The target is a plasmid maintenance system killer family protein from Enterobacteriaceae.

Target sequence: MIHSFEEKNLEQLFTSGKSQSGLPTDITNSLKRALNELHAAGSEADLIRLKSRNYEKIHHTRLRERERAGDMSSIRVSSKYRLLFTWANGGANRVKLTAHAHA

Starting nanobody, numbered sequentially along its chain: EVQLQASGGGLVQAGGSLRLSCAASGSSYYVVLMAWYRQSPGKERELVAKSIIGITEVADSVKGRFTISNDAAKNTVDLQMNSLKPEDTAVYYCNAEVVTYYGGTYIYSDVWGQGTQVTVSS

The two are predicted to dock like this:
Amino acid sequence: MIHSFEEKNLEQLFTSGKSQSGLPTDITNSLKRALNELHAAGSEADLIRLKSRNYEKIHHTRLRERERAGDMSSIRVSSKYRLLFTWANGGANRVKLTAHAHA
Amino acid sequence: EVQLQASGGGLVQAGGSLRLSCAASGSSYYVVLMAWYRQSPGKERELVAKSIIGITEVADSVKGRFTISNDAAKNTVDLQMNSLKPEDTAVYYCNAEVVTYYGGTYIYSDVWGQGTQVTVSS
């Protein structure tokens, strides 16, 4: 279950199903599907079983803010994008979208 | 490792404009957010603007005057500063929160660029 979003446009996509300004339009359907699968998950084990989502734990070396402490998790949306979140209290918290980049 | 390079600072008269650029380079990484901070002598470093995919936010003190934007072609995050005031004088720092792959695992970390001086004369 999704408990919270970091980004308002991502929350609006999830609640309304309508495209939002600033989100990548080429992944709208995959992003909506990934959000629905994240919301349907009762545990991280459910996410791990979604092999196409490539669930990964993310470890912290340093945090910018203390309320963001603790390990994060991610699932794949596409080759360029992943959802990041913290799993706590039976759900995904502070869900955000990230883009892959390289030099 | 990810490195950030800030540029575009300088001396400008009140009412003028400057554009700061933050270029990101390094091995393959995911960007969580990019931000601009500033620090004046004797004050704490303060957030000026931040950019997450699809959302930008600016501090109340610069709202309507500063705009943050991404340039995907140059892999930069820019801060457009208009209607500059003497109180905007500070060292400006760009910052990124990133996820990198290192030693078989994904690492969430905080990266800072060098500061660039902005001086606004009356």
């Amino acid at each position: 279950m999704i408990h919270s979003f970091e980004e308002k446009n991502l929350e609006q996509l999830f609640t309304s199903g309508k495209s939002q300004s600033g989100l990548p339009t080429d992944i709208t359907n995959s992003l909506k599907r990934a959000l629905n699968e994240l919301h349907a998950a009762g545990s991280e084990a459910d996410l791990i079983r979604l092999k196409s989502r490539n669930y990964e734990k993310i470890h912290h070396t340093r945090l910018r803010e203390r309320e963001r402490a603790g390990d994060m998790s991610s699932i794949r949306v596409s080759s360029k994008y992943r959802l990041l979140f913290t799993w706590a209290n039976g759900g995904a918290n502070r869900v955000k979208l990230t883009a892959h980049a390289h030099a | 490792e990810v490195q950030l390079q800030a540029s575009g600072g300088g001396l400008v008269q009140a009412g003028g404009s400057l554009r700061l650029s933050c270029a990101a380079s390094g091995s393959s990484y995911y960007v969580v957010l990019m931000a601009w901070y500033r620090q004046s002598p004797g004050k704490e470093r303060e957030l000026v603007a931040k950019s997450i995919i699809g959302i930008t936010e600016v501090a109340d003190s610069v709202k309507g005057r500063f705009t943050i934007s991404n340039d995907a072609a140059k892999n930069t995050v820019d801060l457009q500063m208009n209607s500059l005031k003497p109180e905007d004088t500070a060292v400006y720092y760009c910052n990124a929160e990133v996820v990198t792959y290192y030693g078989g695992t994904y690492i969430y970390s905080d990266v800072w660029g060098q500061g660039t001086q902005v001086t606004v004369s009356s």

All structures and changes in binding described here are computed predictions, not measurements.

## Mutant 1: S28→A, Y29→P

The CDR1 edits S28→A and Y29→P reduce predicted binding. Neither the starting nanobody nor the mutant can be placed reliably on the target, so contacts cannot explain the difference. The starting design remains the parent, the best design so far and the basis for the next mutant.

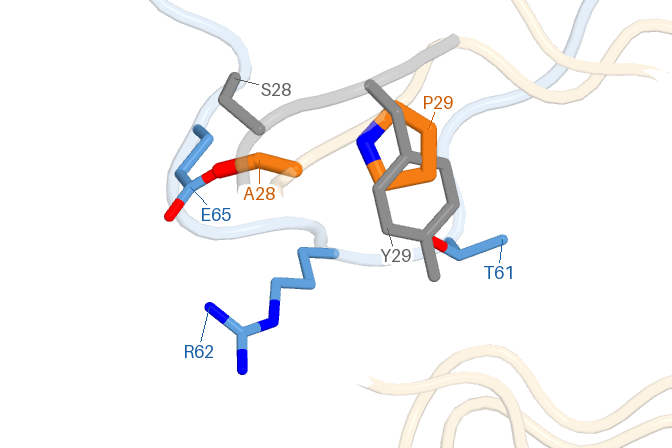
S28→A and Y29→P with target T61, R62 and E65, the old binder laid onto the new pose (old side chains gray, new ones orange, target residues blue). Here and below, any dashes link polar atoms that lie close in one sampled model; some don't hold up in repeat predictions, and the text doesn't count them.

## Mutant 2: Y29→F, Y106→F, I107→E

With Y29→F in CDR1 and Y106→F and I107→E in CDR3, predicted affinity falls. Two hydroxyl groups are removed and a negative charge is added, but the binding mode is still uncertain and the cause cannot be identified. None of the edits is kept.

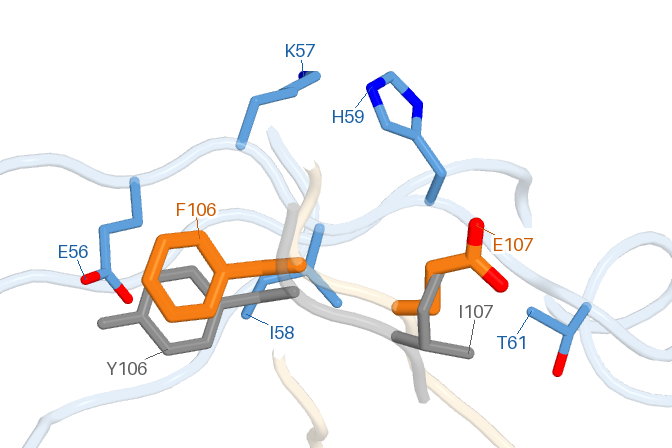
Y106→F and I107→E with target E56, K57, I58, H59 and T61.

## Mutant 3: I53→V, Y106→F

Pairing I53→V in CDR2 with Y106→F improves predicted binding, and a well-defined complex emerges. Binder V53 rests against target P24, L97, T98 and A99, a mostly nonpolar patch suited to a small hydrophobic side chain. Binder F106 lies against target E56, I58 and R82 and forms a main-chain hydrogen bond with target H59.

Y106→F also appears in mutant 2, but with different partners, so neither edit can take sole credit. Both pass into the new parent.

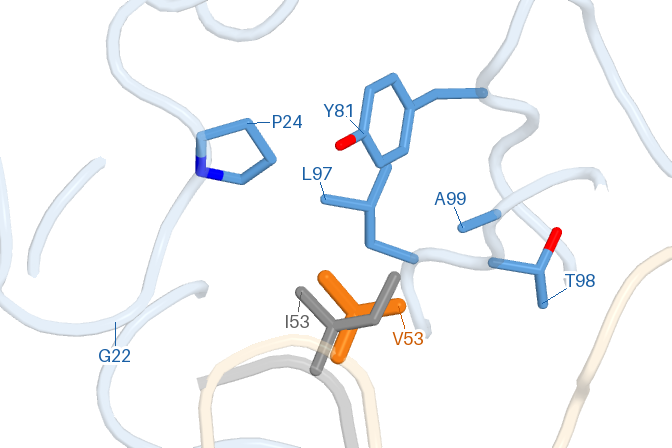
I53→V with target G22, P24, Y81, L97, T98 and A99.

## Mutant 4: V32→T, D110→N

V32→T in CDR1 and D110→N in CDR3 sharply reduce predicted binding. In the parent, V32 touches target T98, while D110 contacts target E65 and forms a salt bridge with target R68. Both edits roughly preserve shape, yet the mutant has no dependable binding mode. The lost charge at position 110 or the added polarity at position 32 may be responsible. The parent is retained.

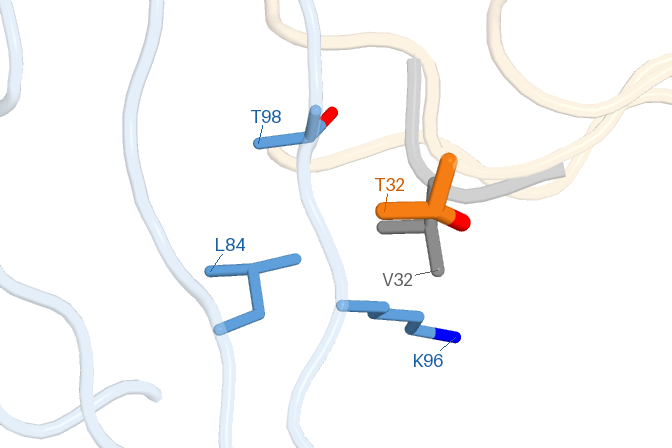
V32→T with target L84, K96 and T98.

## Mutant 5: V31→T, G54→A, D110→E

When V31→T, G54→A and D110→E are combined, one in each CDR, the modelled interface deteriorates. Binder T31 keeps the main-chain bond to target A99 and adds a backbone hydrogen bond to target T98. Binder A54 gains contact with target L23 but loses glycine's main-chain bond to target G22.

Binder E110 preserves the salt bridge but no longer packs against target E65 and R68, perhaps because the longer acid fits less snugly. The losses apparently outweigh the gains, and the edits are dropped.

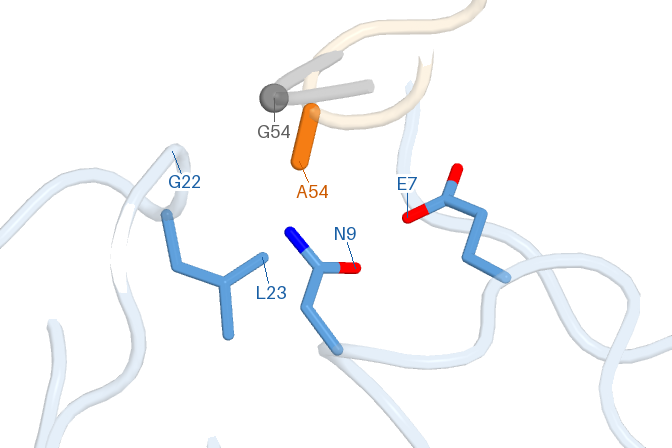
G54→A with target E7, N9, G22 and L23.

## Mutant 6: I52→F, Y108→F

I52→F in CDR2 and Y108→F in CDR3 make predicted affinity fall steeply. The parent's I52 touches target E7, and its Y108 sits among target H60, E65, A69 and M72, with a main-chain bond to target H59. The mutant cannot be positioned with confidence, which could reflect either the added bulk or the missing hydroxyl. The parent stands.

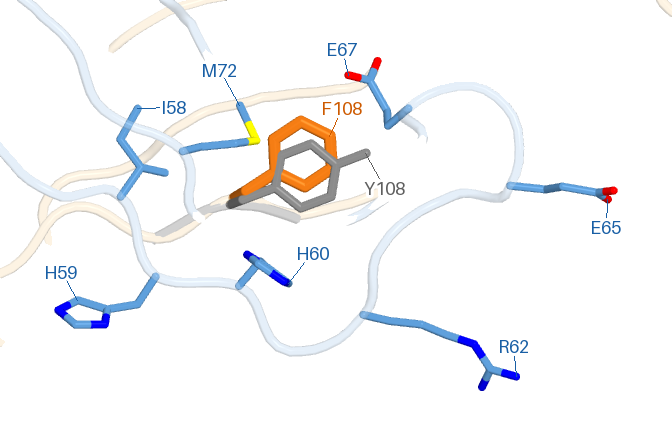
Y108→F with target I58, H59, H60, E65 and M72.

## Mutant 7: S27→V, E97→W

With S27→V in CDR1 and E97→W in CDR3, predicted binding is greatly reduced. The parent's S27 only grazes target A103, whereas its E97 forms a second salt bridge to target R68. Replacing that acid with a bulky neutral ring is the likelier reason that the complex becomes ill-defined, although the edits are not tested apart. Both are discarded.

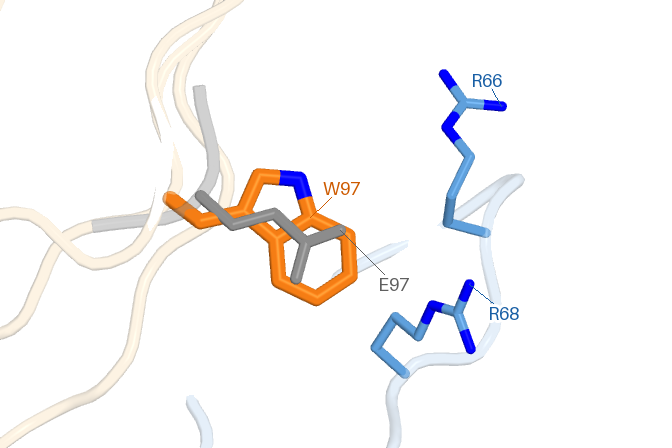
E97→W with target R66 and R68.

## Mutant 8: S27→N, Y29→G

After the CDR1 edits S27→N and Y29→G, the modelled interface deteriorates severely. The parent's S27 is peripheral, but its Y29 both leans on target A101 and pairs with that residue's backbone. Glycine removes the ring and makes the loop more flexible, which may explain why no clear binding mode remains. The parent is kept.

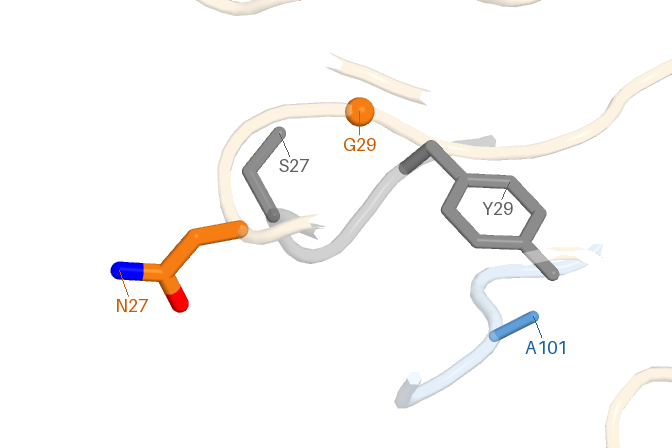
Y29→G and S27→N with target A101, the mutant laid onto the parent's pose.

## Mutant 9: V31→I, D110→S

Combining V31→I with D110→S brings a large fall in predicted affinity, and the binder's placement becomes uncertain. The parent's V31 makes a main-chain bond to target A99, which isoleucine could also form. Serine at position 110, however, cannot replace the salt bridge to target R68. As in mutant 4, suspicion falls on the lost acid. Neither edit is carried forward.

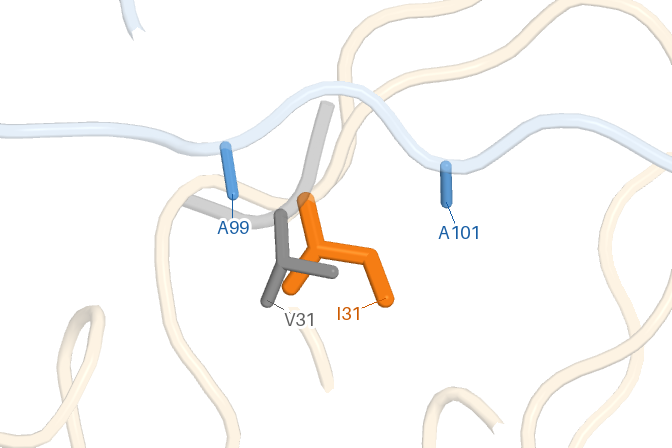
V31→I with target A99 and A101.

## Mutant 10: I52→F, V99→P

I52→F together with V99→P in CDR3 strongly reduces predicted binding. In the parent, I52 contacts target E7 and V99 contacts target I58; the mutant yields no trustworthy complex. Proline restricts the backbone and removes an amide hydrogen, so it may distort CDR3, but its effect cannot be separated from that of F52. The parent stays.

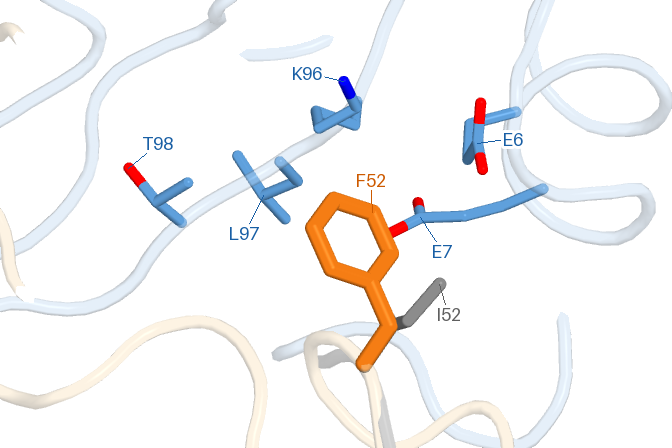
I52→F with target E6, E7, K96, L97 and T98, the mutant laid onto the parent's pose.

## Mutant 11: S27→T, I52→L

With S27→T and I52→L, predicted affinity rises. The edited positions behave much as before: binder T27 brushes target A103, and binder L52 rests on target E7. Nearby, binder S28 gains a hydrogen bond to target H102, while binder I55 loses its packing against target N9. The loops may have adjusted a little, but the contacts do not clearly explain the gain. This mutant becomes the parent.

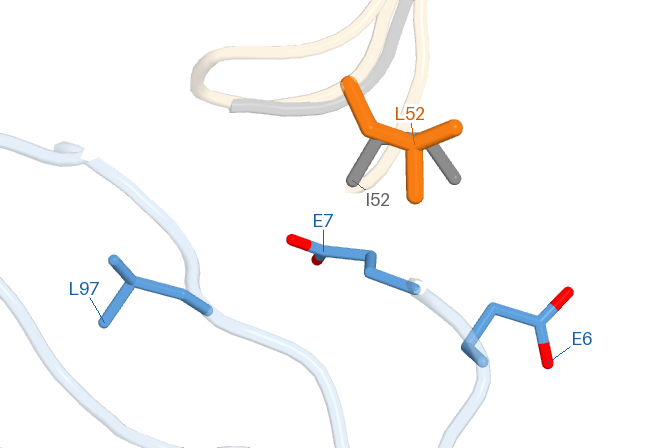
I52→L with target E6, E7 and L97.

## Mutant 12: I55→S, T105→R

I55→S in CDR2 and T105→R in CDR3 improve the modelled interface. Binder I55 scarcely reaches target N9, and its replacement only skims target E7, so a small polar residue may suit this lightly engaged position. Binder R105 lies against target H59, as the threonine does in the parent, and makes no salt bridge.

Elsewhere, hydrogen bonds appear from binder Y37 in the framework to target R68, and from the backbone of binder G54 to target E7. Both edits are carried forward.

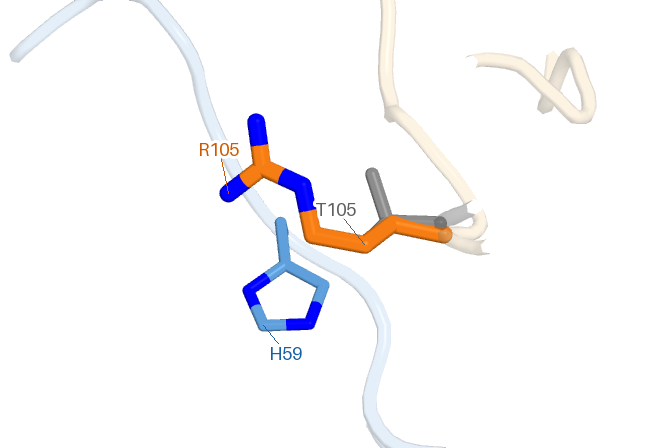
T105→R with target H59.

## Mutant 13: Y29→R, R105→K

With Y29→R and R105→K, predicted binding is reduced. Binder K105 still touches target H59. Binder R29 keeps the main-chain bond to target A101 but loses the packing there, and its new salt bridge to target E56 brings it near the positive charge of target R82.

Other contacts form, but binder Y37 and E97 both release target R68, and binder F106 leaves target R82. Repulsion and these losses plausibly cost more than the new ion pair supplies. The parent is retained.

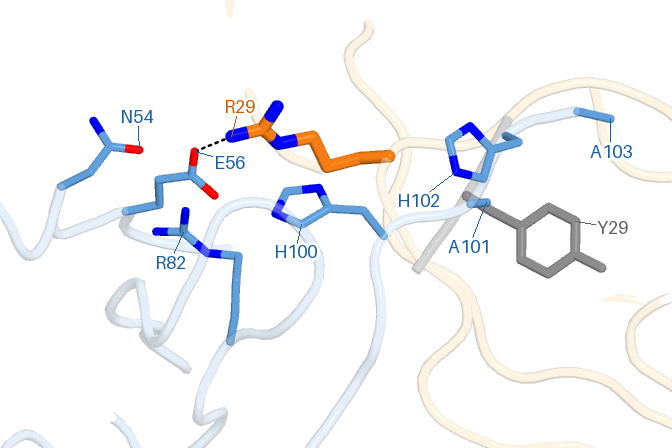
Y29→R with target E56, R82, H100, A101 and H102.

## Mutant 14: Y29→F, L52→F, G54→L

The combination of Y29→F, L52→F and G54→L raises predicted affinity. Binder F29 preserves tyrosine's contacts with target A101, and binder F52 reaches target E6 as well as E7. Binder L54 keeps the backbone hydrogen bonds to target E7 and N9 while settling against target L10, L23 and L97.

Covering this leucine cluster is a likely source of the gain, which comes despite the loss of the links from binder Y37 and E97 to target R68. F52 is evidently tolerated here, so mutants 6 and 10 may have suffered from their other edits or from a different CDR2 setting. All three edits join the parent.

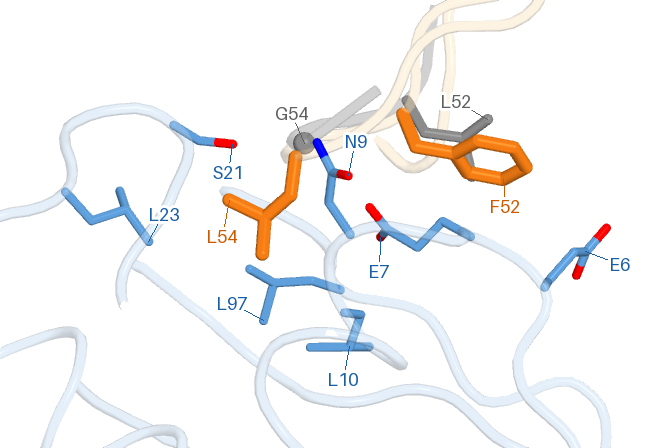
G54→L and L52→F with target E6, E7, N9, L10, L23 and L97.

## Mutant 15: V53→F, Y108→V

With V53→F and Y108→V, the modelled interface deteriorates drastically, leaving no reliable complex. The parent's V53 fits among target Y81, L97, T98 and A99, where a phenyl ring may be too large. Its Y108 spans target I58, H60 and M72, which valine is probably too short to do. Either mismatch could account for the result, and neither edit is kept.

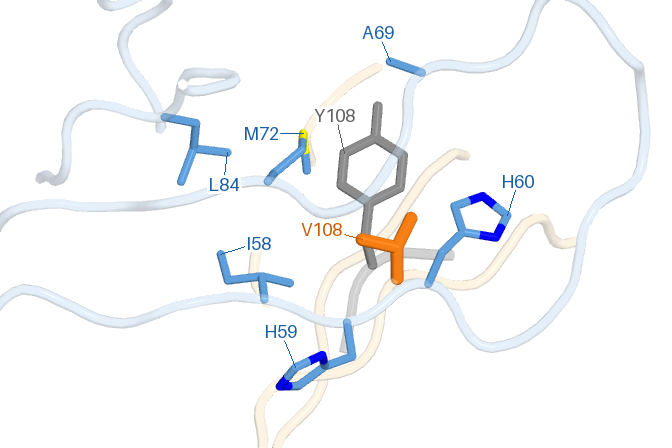
Y108→V with target I58, H59, H60, A69, M72 and L84.

## Mutant 16: V31→I, V99→I

V31→I and V99→I improve predicted binding. Each adds one carbon while preserving the existing contacts: binder I31 now also touches target A101, and binder I99 reaches target L84 as well as I58. Fuller nonpolar packing is the probable explanation. The tolerance of I31 also strengthens the inference that D110→S is the damaging edit in mutant 9. Both edits are kept.

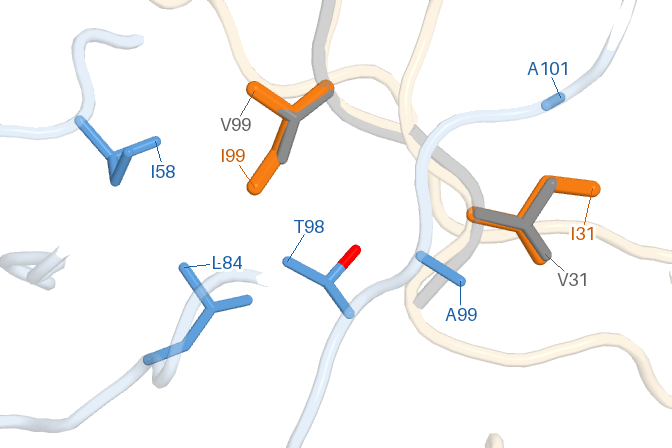
V31→I and V99→I with target I58, L84, T98, A99 and A101.

## What the predictions favor

Mutant 16 is the best design overall, with a confidently modelled interface and far better predicted binding than the start. It carries S27→T, Y29→F, V31→I, I52→F, I53→V, G54→L, I55→S, V99→I, T105→R and Y106→F.

Final sequence: EVQLQASGGGLVQAGGSLRLSCAASGTSFYIVLMAWYRQSPGKERELVAKSFVLSTEVADSVKGRFTISNDAAKNTVDLQMNSLKPEDTAVYYCNAEVITYYGGRFIYSDVWGQGTQVTVSS

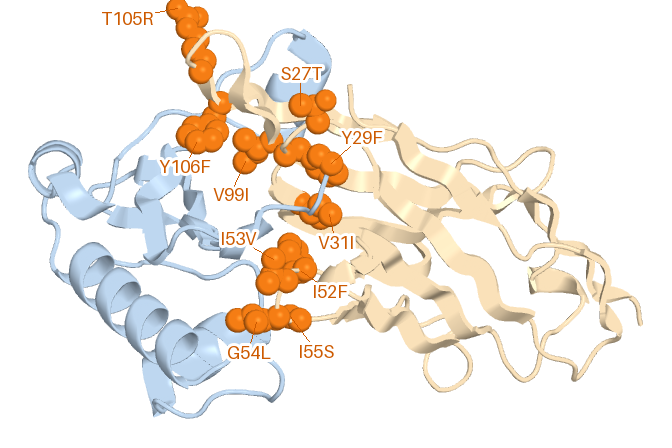
The whole final complex, with the target pale blue, the binder pale orange and side chains that differ from the start as orange spheres.

The predictions favor a binder that pairs with the target's backbone and surrounds those hydrogen bonds with well-fitted packing. In CDR1, an aromatic residue at 29 and isoleucine at 31 lie along target A99 to A101, supported by binder Y30 and V32. In CDR3, F106 and Y108 both bond to the backbone of target H59 and lay their rings on the neighboring surface, while binder I99 covers target I58 and L84.

In CDR2, the favored pattern is phenylalanine at 52 against target E6 and E7, a compact valine at 53, leucine at 54 on the target's leucine cluster, and serine at 55 hydrogen-bonding to target E7 through N9. The main charged contact is target R68, which the final binder meets with D110, E97 and Y37.

Because every mutant combines edits, the cautions are inferences. The predictions argue against removing the binder's acids at 97 or 110, placing glycine, proline or arginine at 29, introducing proline at 99, putting a large ring at 53, or replacing Y108.